The starting design was a 63-residue helical minibinder that sat mainly against a hydrophobic helix near the N-terminus of its target, a Fic family protein from Ferrimicrobium. All the structures and binding effects described here were computed, and none was measured.

Target sequence: MIRPSLALIVIINTSVRDPDEFFDDEDDLDRVERVLQASENISDPILLAGLLMSRLARSQAFTEGNKRTALAVAHFVLQANGYDPEIYIPPDDTRISDYLLLAARGDNVEQEIIGVMASNAGALRAGQETSIPRSKRDFGFGSVT

Starting binder: QDKEFLKKLKKLVKKMQKIMQTGDFSPESLEELEKLAGEFDDPELIFFLKQLIDYAPIFKIFR

Co-folded model of the target and the binder:
Amino acid sequence: MIRPSLALIVIINTSVRDPDEFFDDEDDLDRVERVLQASENISDPILLAGLLMSRLARSQAFTEGNKRTALAVAHFVLQANGYDPEIYIPPDDTRISDYLLLAARGDNVEQEIIGVMASNAGALRAGQETSIPRSKRDFGFGSVT
Amino acid sequence: QDKEFLKKLKKLVKKMQKIMQTGDFSPESLEELEKLAGEFDDPELIFFLKQLIDYAPIFKIFR
């Protein structure tokens, strides 16, 4: 299974910040390492993506972009392991952005996030008739900033 | 944390930060970014950076 490294998570965070979100204060990379170490035994990429999303947002390791980083890391874990992130984390599913906000405020919502991801995958399988194409949808990051 | 690792990471972040702040996606800036990332022996980091270069507008949608 492909896993994100500390360096990758830090670079993802750098890539999701706006130009005015770079400050002199240092990020707390020890928190990122602890999140990675606590998840090192997870062998299911879907489970890992949901756990990392909740735990990175909750960690507040970065001075800016904690929610955006958490979502992008989950996206990376899914894609790198052969899963379509739009199935598990569709951009129009506002429950993910709502849970990310709660995680960033200190709530443990990892089971809720994983539940939404599993429900989205189950709904697609149960309704195999194609709905309106979902490509090119905006992600809901604007609601979690 | 290994101090040499953190020193390399700070260099990489500083270069990435400058690119994001100035919008300088020139081949010279991107080559330097890839060179700095190469010091980590991390194929997924390299893959992500190459995708960022090719799909920068997509990642800005996340904002």

The binder's first helix ran along the target's Leu6, Ala7, Val10, Ile11, Thr14 and Ser15 and reached its Phe22. From the third helix, the binder's Leu45 and Phe48 covered the area around the target's Leu8 and Ile11, while its Asp42 hydrogen-bonded to the target's Ser5. Each mutant was made from, and compared with, the best design so far, which I'll call the incumbent.

Relative to the incumbent, M20L was predicted to bind about the same. In the binder's first helix, Met20 had rested against the target's Ser15, whereas leucine met Thr14 in a shifted pose. One hydrophobic side chain apparently stood in for another, and Met20 stayed.

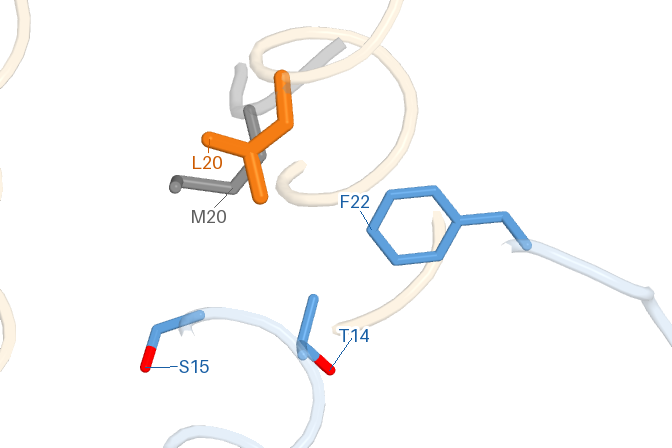
M20L beside the target's Thr14, Ser15 and Phe22, with the old side chain in gray, the new one in orange and target residues in blue. In every panel, a dashed line is a polar contact in that particular model; a bond that most other predictions lack is treated as absent in the text.

The F40Y mutant was expected to show far weaker binding than the incumbent. Phe40, in the binder's second helix, had lain against the target's Ala7, which tyrosine only grazed. New contacts from the binder's Tyr55 and Ile58 around the target's His75, Phe76 and Gln79 did not compensate. Perhaps this nonpolar spot had no room or partner for a hydroxyl.

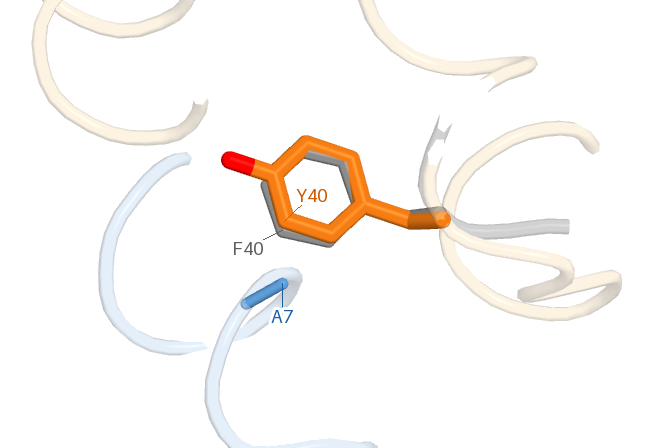
F40Y next to the target's Ala7.

What L9K and F62R did together, basically, was cut predicted binding sharply. The binder's Leu9 had covered the target's Ala7 and Val10, and its Phe62, in the tail, had touched Phe139. The mutant could not be placed reliably on the target. Burying lysine against nonpolar residues is a plausible cause, but neither change was tried alone.

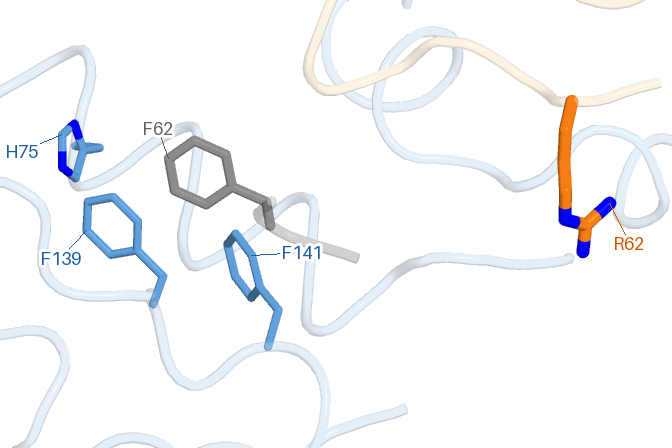
F62R, with the mutant laid onto the earlier pose, near the target's His75, Phe139 and Phe141.

Carrying L45F, the design was predicted to be a much weaker binder than the incumbent. Leu45 in the third helix had fitted among the target's Ala7, Leu8 and Ile11, and phenylalanine no longer reached Ile11. The pose moved, bringing new contacts near the target's Phe76 but breaking the binder's Asp42 hydrogen bond and its Phe40 contact with Ala7. I suspect the ring was too bulky for the site.

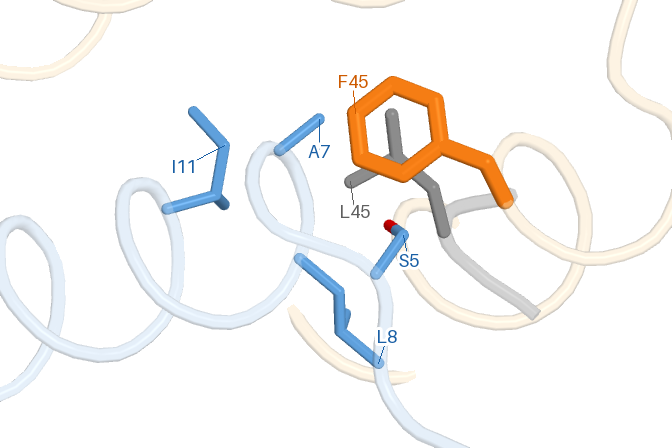
L45F among the target's Ser5, Ala7, Leu8 and Ile11.

For the mutant with E44L and F48M, both in the third helix, predicted affinity fell relative to the incumbent. The binder's Glu44 had touched the target's Ile2 and Phe76, and leucine kept only Ile2. Methionine at 48 held on to the target's Leu8 and Ile12 but traded Ile11 and Ser15 for Phe76 and Phe139. Losing the ring's broad coverage of the target helix may have mattered, though either change could have been responsible.

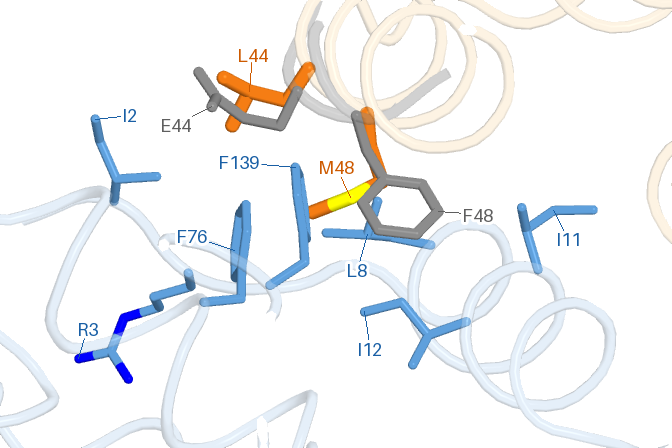
F48M and E44L with the target's Ile2, Leu8, Ile11, Ile12, Phe76 and Phe139.

Q1N, when placed in the incumbent, left modelled binding about where it was. The binder's N-terminal glutamine had hydrogen-bonded to the target's Asp30, while the shorter asparagine found no lasting partner. An exposed bond at a chain end competes with water, so it was likely worth little. Gln1 remained.

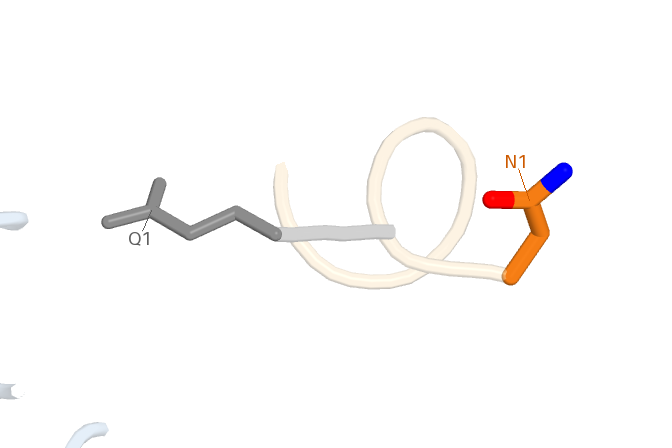
Q1N, with the old binder laid onto the new pose and no target residue close enough to draw.

Relative to the incumbent, L12A with F62Y was predicted to bind worse. Leu12 in the binder's first helix had leaned on the target's Ile11, which alanine hardly reached, and residue 62 moved from the target's Phe139 to Leu71. Other contacts rearranged too, with the binder's Phe40 leaving Ala7 and its Phe59 finding Ser15. Thinner cover over Ile11 would explain the drop, but the tyrosine could have contributed.

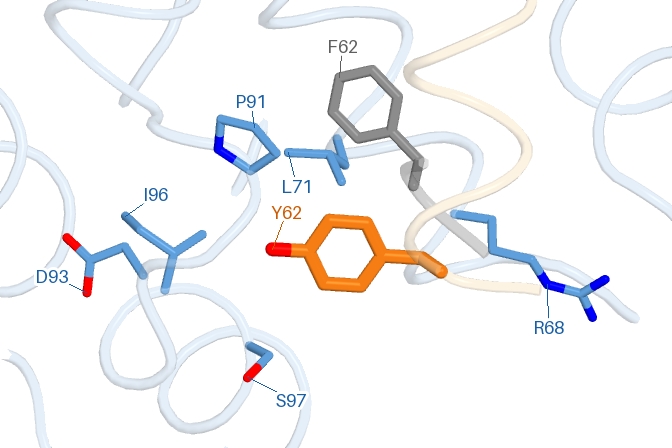
F62Y, with the old binder laid onto the new pose, near the target's Arg68, Leu71 and Ile96.

The mutant combining F5Y and A56R was expected to show stronger binding than the incumbent. Phe5, in the binder's first helix, had touched the target's Leu6. Tyrosine kept that contact, extended to Ala7 and hydrogen-bonded to the Ala7 backbone, while a shift in pose brought the binder's Leu9 against Leu6. Residue 56, in the third helix, had no stable contact as either alanine or arginine. The hydroxyl is the more obvious explanation, although the pair was never separated. Both changes were carried into the new incumbent.

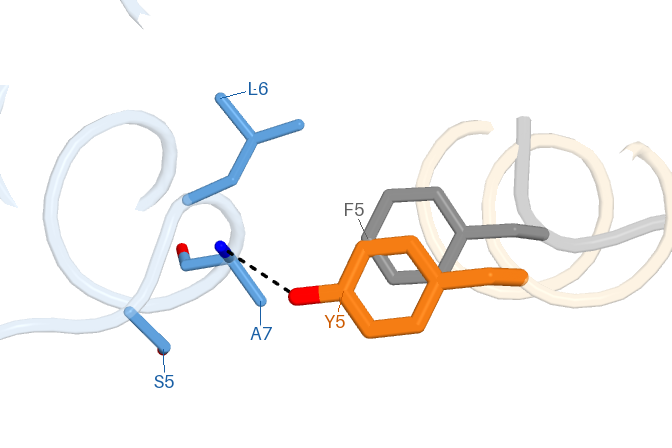
F5Y beside the target's Ser5, Leu6 and Ala7.

What L12D and M16R did, basically, was reduce predicted binding drastically. These first-helix positions had covered the target's Ile11, Thr14 and Ser15, and with both charged, no dependable binding arrangement emerged. Stripping water from charged groups is costly, and this uncharged patch presumably offered little in return. Their separate effects are unknown.

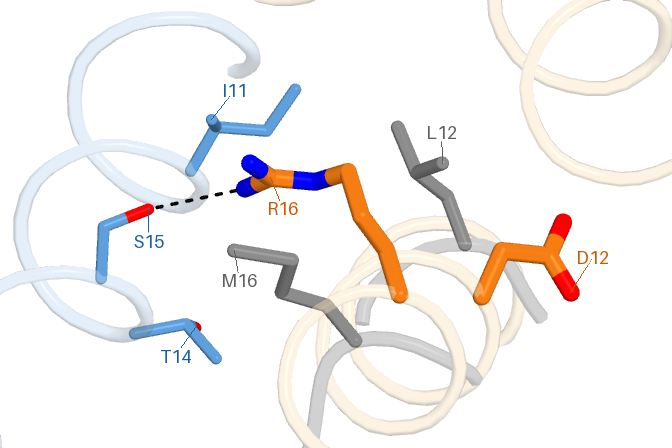
M16R and L12D by the target's Ile11, Thr14 and Ser15.

Carrying Y55E, the design was predicted to be a stronger binder than the incumbent. Neither tyrosine nor glutamate at this third-helix position held a consistent contact with the target. The pose shifted and the binder's Met20 picked up the target's Thr14, so the benefit may have been indirect, but the contacts did not really explain it. This mutant became the incumbent.

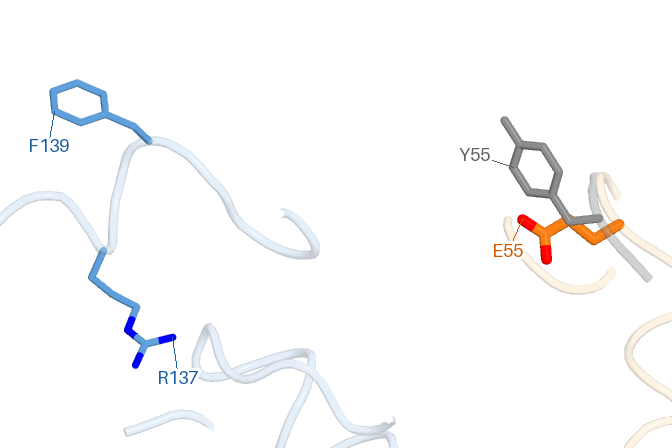
Y55E with the target's Arg137 and Phe139.

For the M16L mutant, predicted affinity stayed about level with the incumbent's. The binder's Met16 now spanned the target's Ile11, Thr14 and Ser15, and leucine gave up only Ser15. Nonpolar cover over Ile11 and Thr14 seemed to be enough. Methionine was retained.

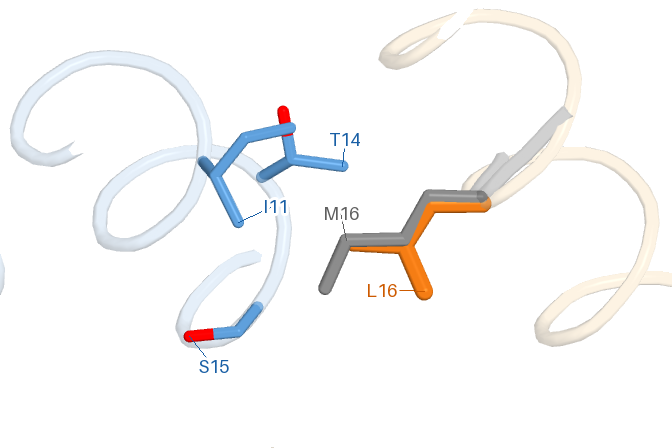
M16L against the target's Ile11, Thr14 and Ser15.

D54K and P57S, when placed in the incumbent, left computed binding essentially unchanged. Neither third-helix position engaged the target before or after, which may be why reversing a charge and removing a proline mattered so little. The binder's Phe59 lost the target's Ser15 and its Phe62 lost Ala72, at no evident cost. The pair was not kept.

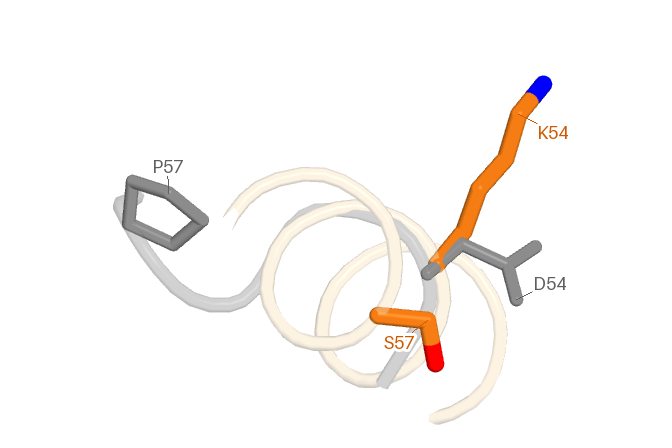
D54K and P57S, with no target residue near enough to draw.

Relative to the incumbent, Q17M with R63S was predicted to bind about the same. Methionine lay against the target's Phe22 just as the first helix's Gln17 had. The binder's terminal Arg63, salt-bridged to the target's Asp18 at the start, by now only brushed Arg68, so serine, which made no regular contact, had little to lose. Phe59 of the binder also slipped off Ser15. The incumbent stood.

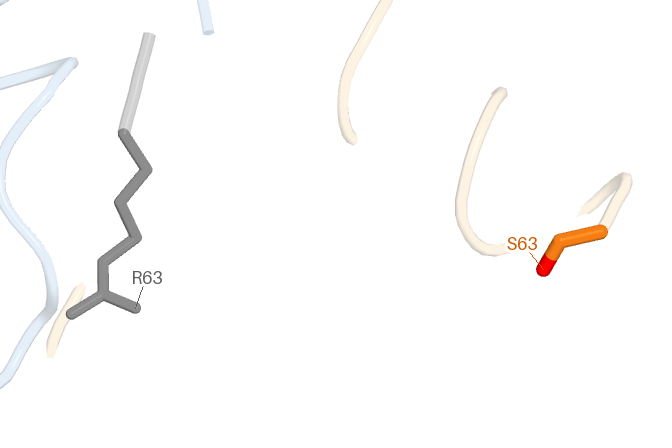
R63S, with the old binder laid onto the new pose and no target residue within drawing range.

The E31D mutant was expected to show binding on par with the incumbent. This second-helix position had no persistent target contact with either residue, and the change merely shortened a side chain while preserving its charge. Glu31 stayed.

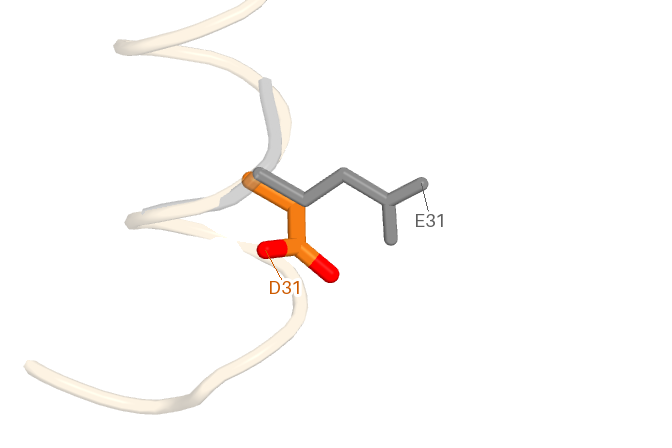
E31D, with no target residue close enough to show.

What L9M and R63W did, basically, was lower predicted binding. Methionine kept the binder's Leu9 contacts with the target's Ala7 and Val10 and added Leu6. Tryptophan left the target's Arg68 and skimmed its Ser15, Arg17, Asp18 and Pro19, while the binder's Phe59 and Phe62 lost Ser15 and Ala72. Those same losses had been tolerated earlier, so the contacts gave no clear reason, and neither change can be singled out.

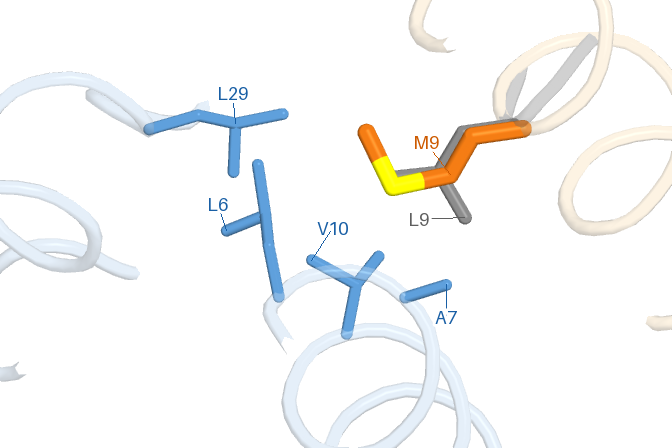
L9M near the target's Leu6, Ala7, Val10 and Leu29.

Carrying F59Y and F62N, the design was expected to be no different a binder from the incumbent. Phe59, late in the third helix, had met the target's Ser15, and Phe62 had rested on its Leu71 and Ala72. Neither replacement stayed in touch with the target, which suggests that this end of the binder contributed little. Both phenylalanines remained.

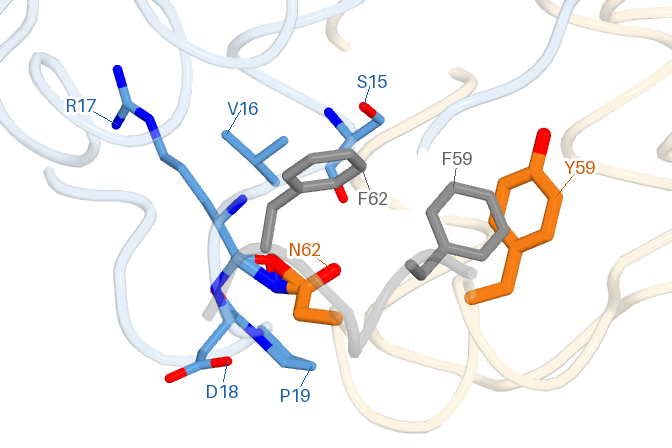
F62N and F59Y, with the old binder laid onto the new pose, near the target's stretch from Ser15 to Pro19.

For the Q21K mutant, predicted affinity held roughly level with the incumbent's. Lysine at this first-helix position lay against the target's Phe22 as glutamine had. Both have a run of methylenes that can rest on a ring while the polar tip stays in water. The change was not adopted.

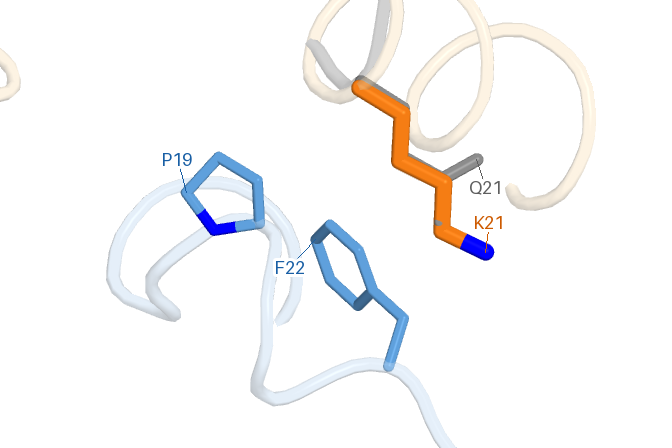
Q21K beside the target's Pro19 and Phe22.

The best design overall carried F5Y, Y55E and A56R. It was predicted to bind far better than the start, with a confidently modelled interface.

Final binder: QDKEYLKKLKKLVKKMQKIMQTGDFSPESLEELEKLAGEFDDPELIFFLKQLIDERPIFKIFR

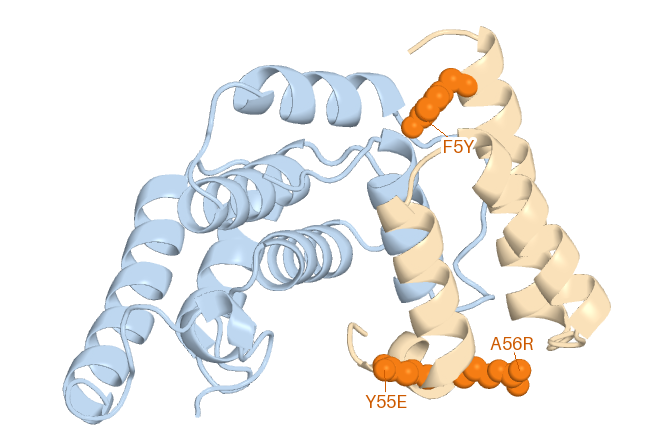
The final complex, with the target in pale blue, the binder in pale orange and side chains that differ from the start as orange spheres.

For this target, the predictions favored close nonpolar cover of the helix from Leu6 to Ser15, especially Ala7 and Ile11. On the binder, that meant Phe40 without a hydroxyl and Leu45 rather than an aromatic ring. Leu9, Leu12 and Phe48 also looked worth keeping, though they were only changed as parts of pairs, and either methionine or leucine served at 16 and 20. At the edge of the patch, the favored design had Tyr5 bonding to the target's Ala7 backbone and Asp42 bonding to its Ser5. Off the interface it had Glu55, helpful for unclear reasons, and Arg56, whose own effect was unknown.

The binder's positions 1, 17, 21, 31, 54, 57 and 59 tolerated the substitutions tried, and 62 and 63 tolerated small polar residues. The predictions argued against putting charges into the hydrophobic face at 9, 12 and 16, thinning the cover over the target's Ile11, or adding bulk at 40 and 45.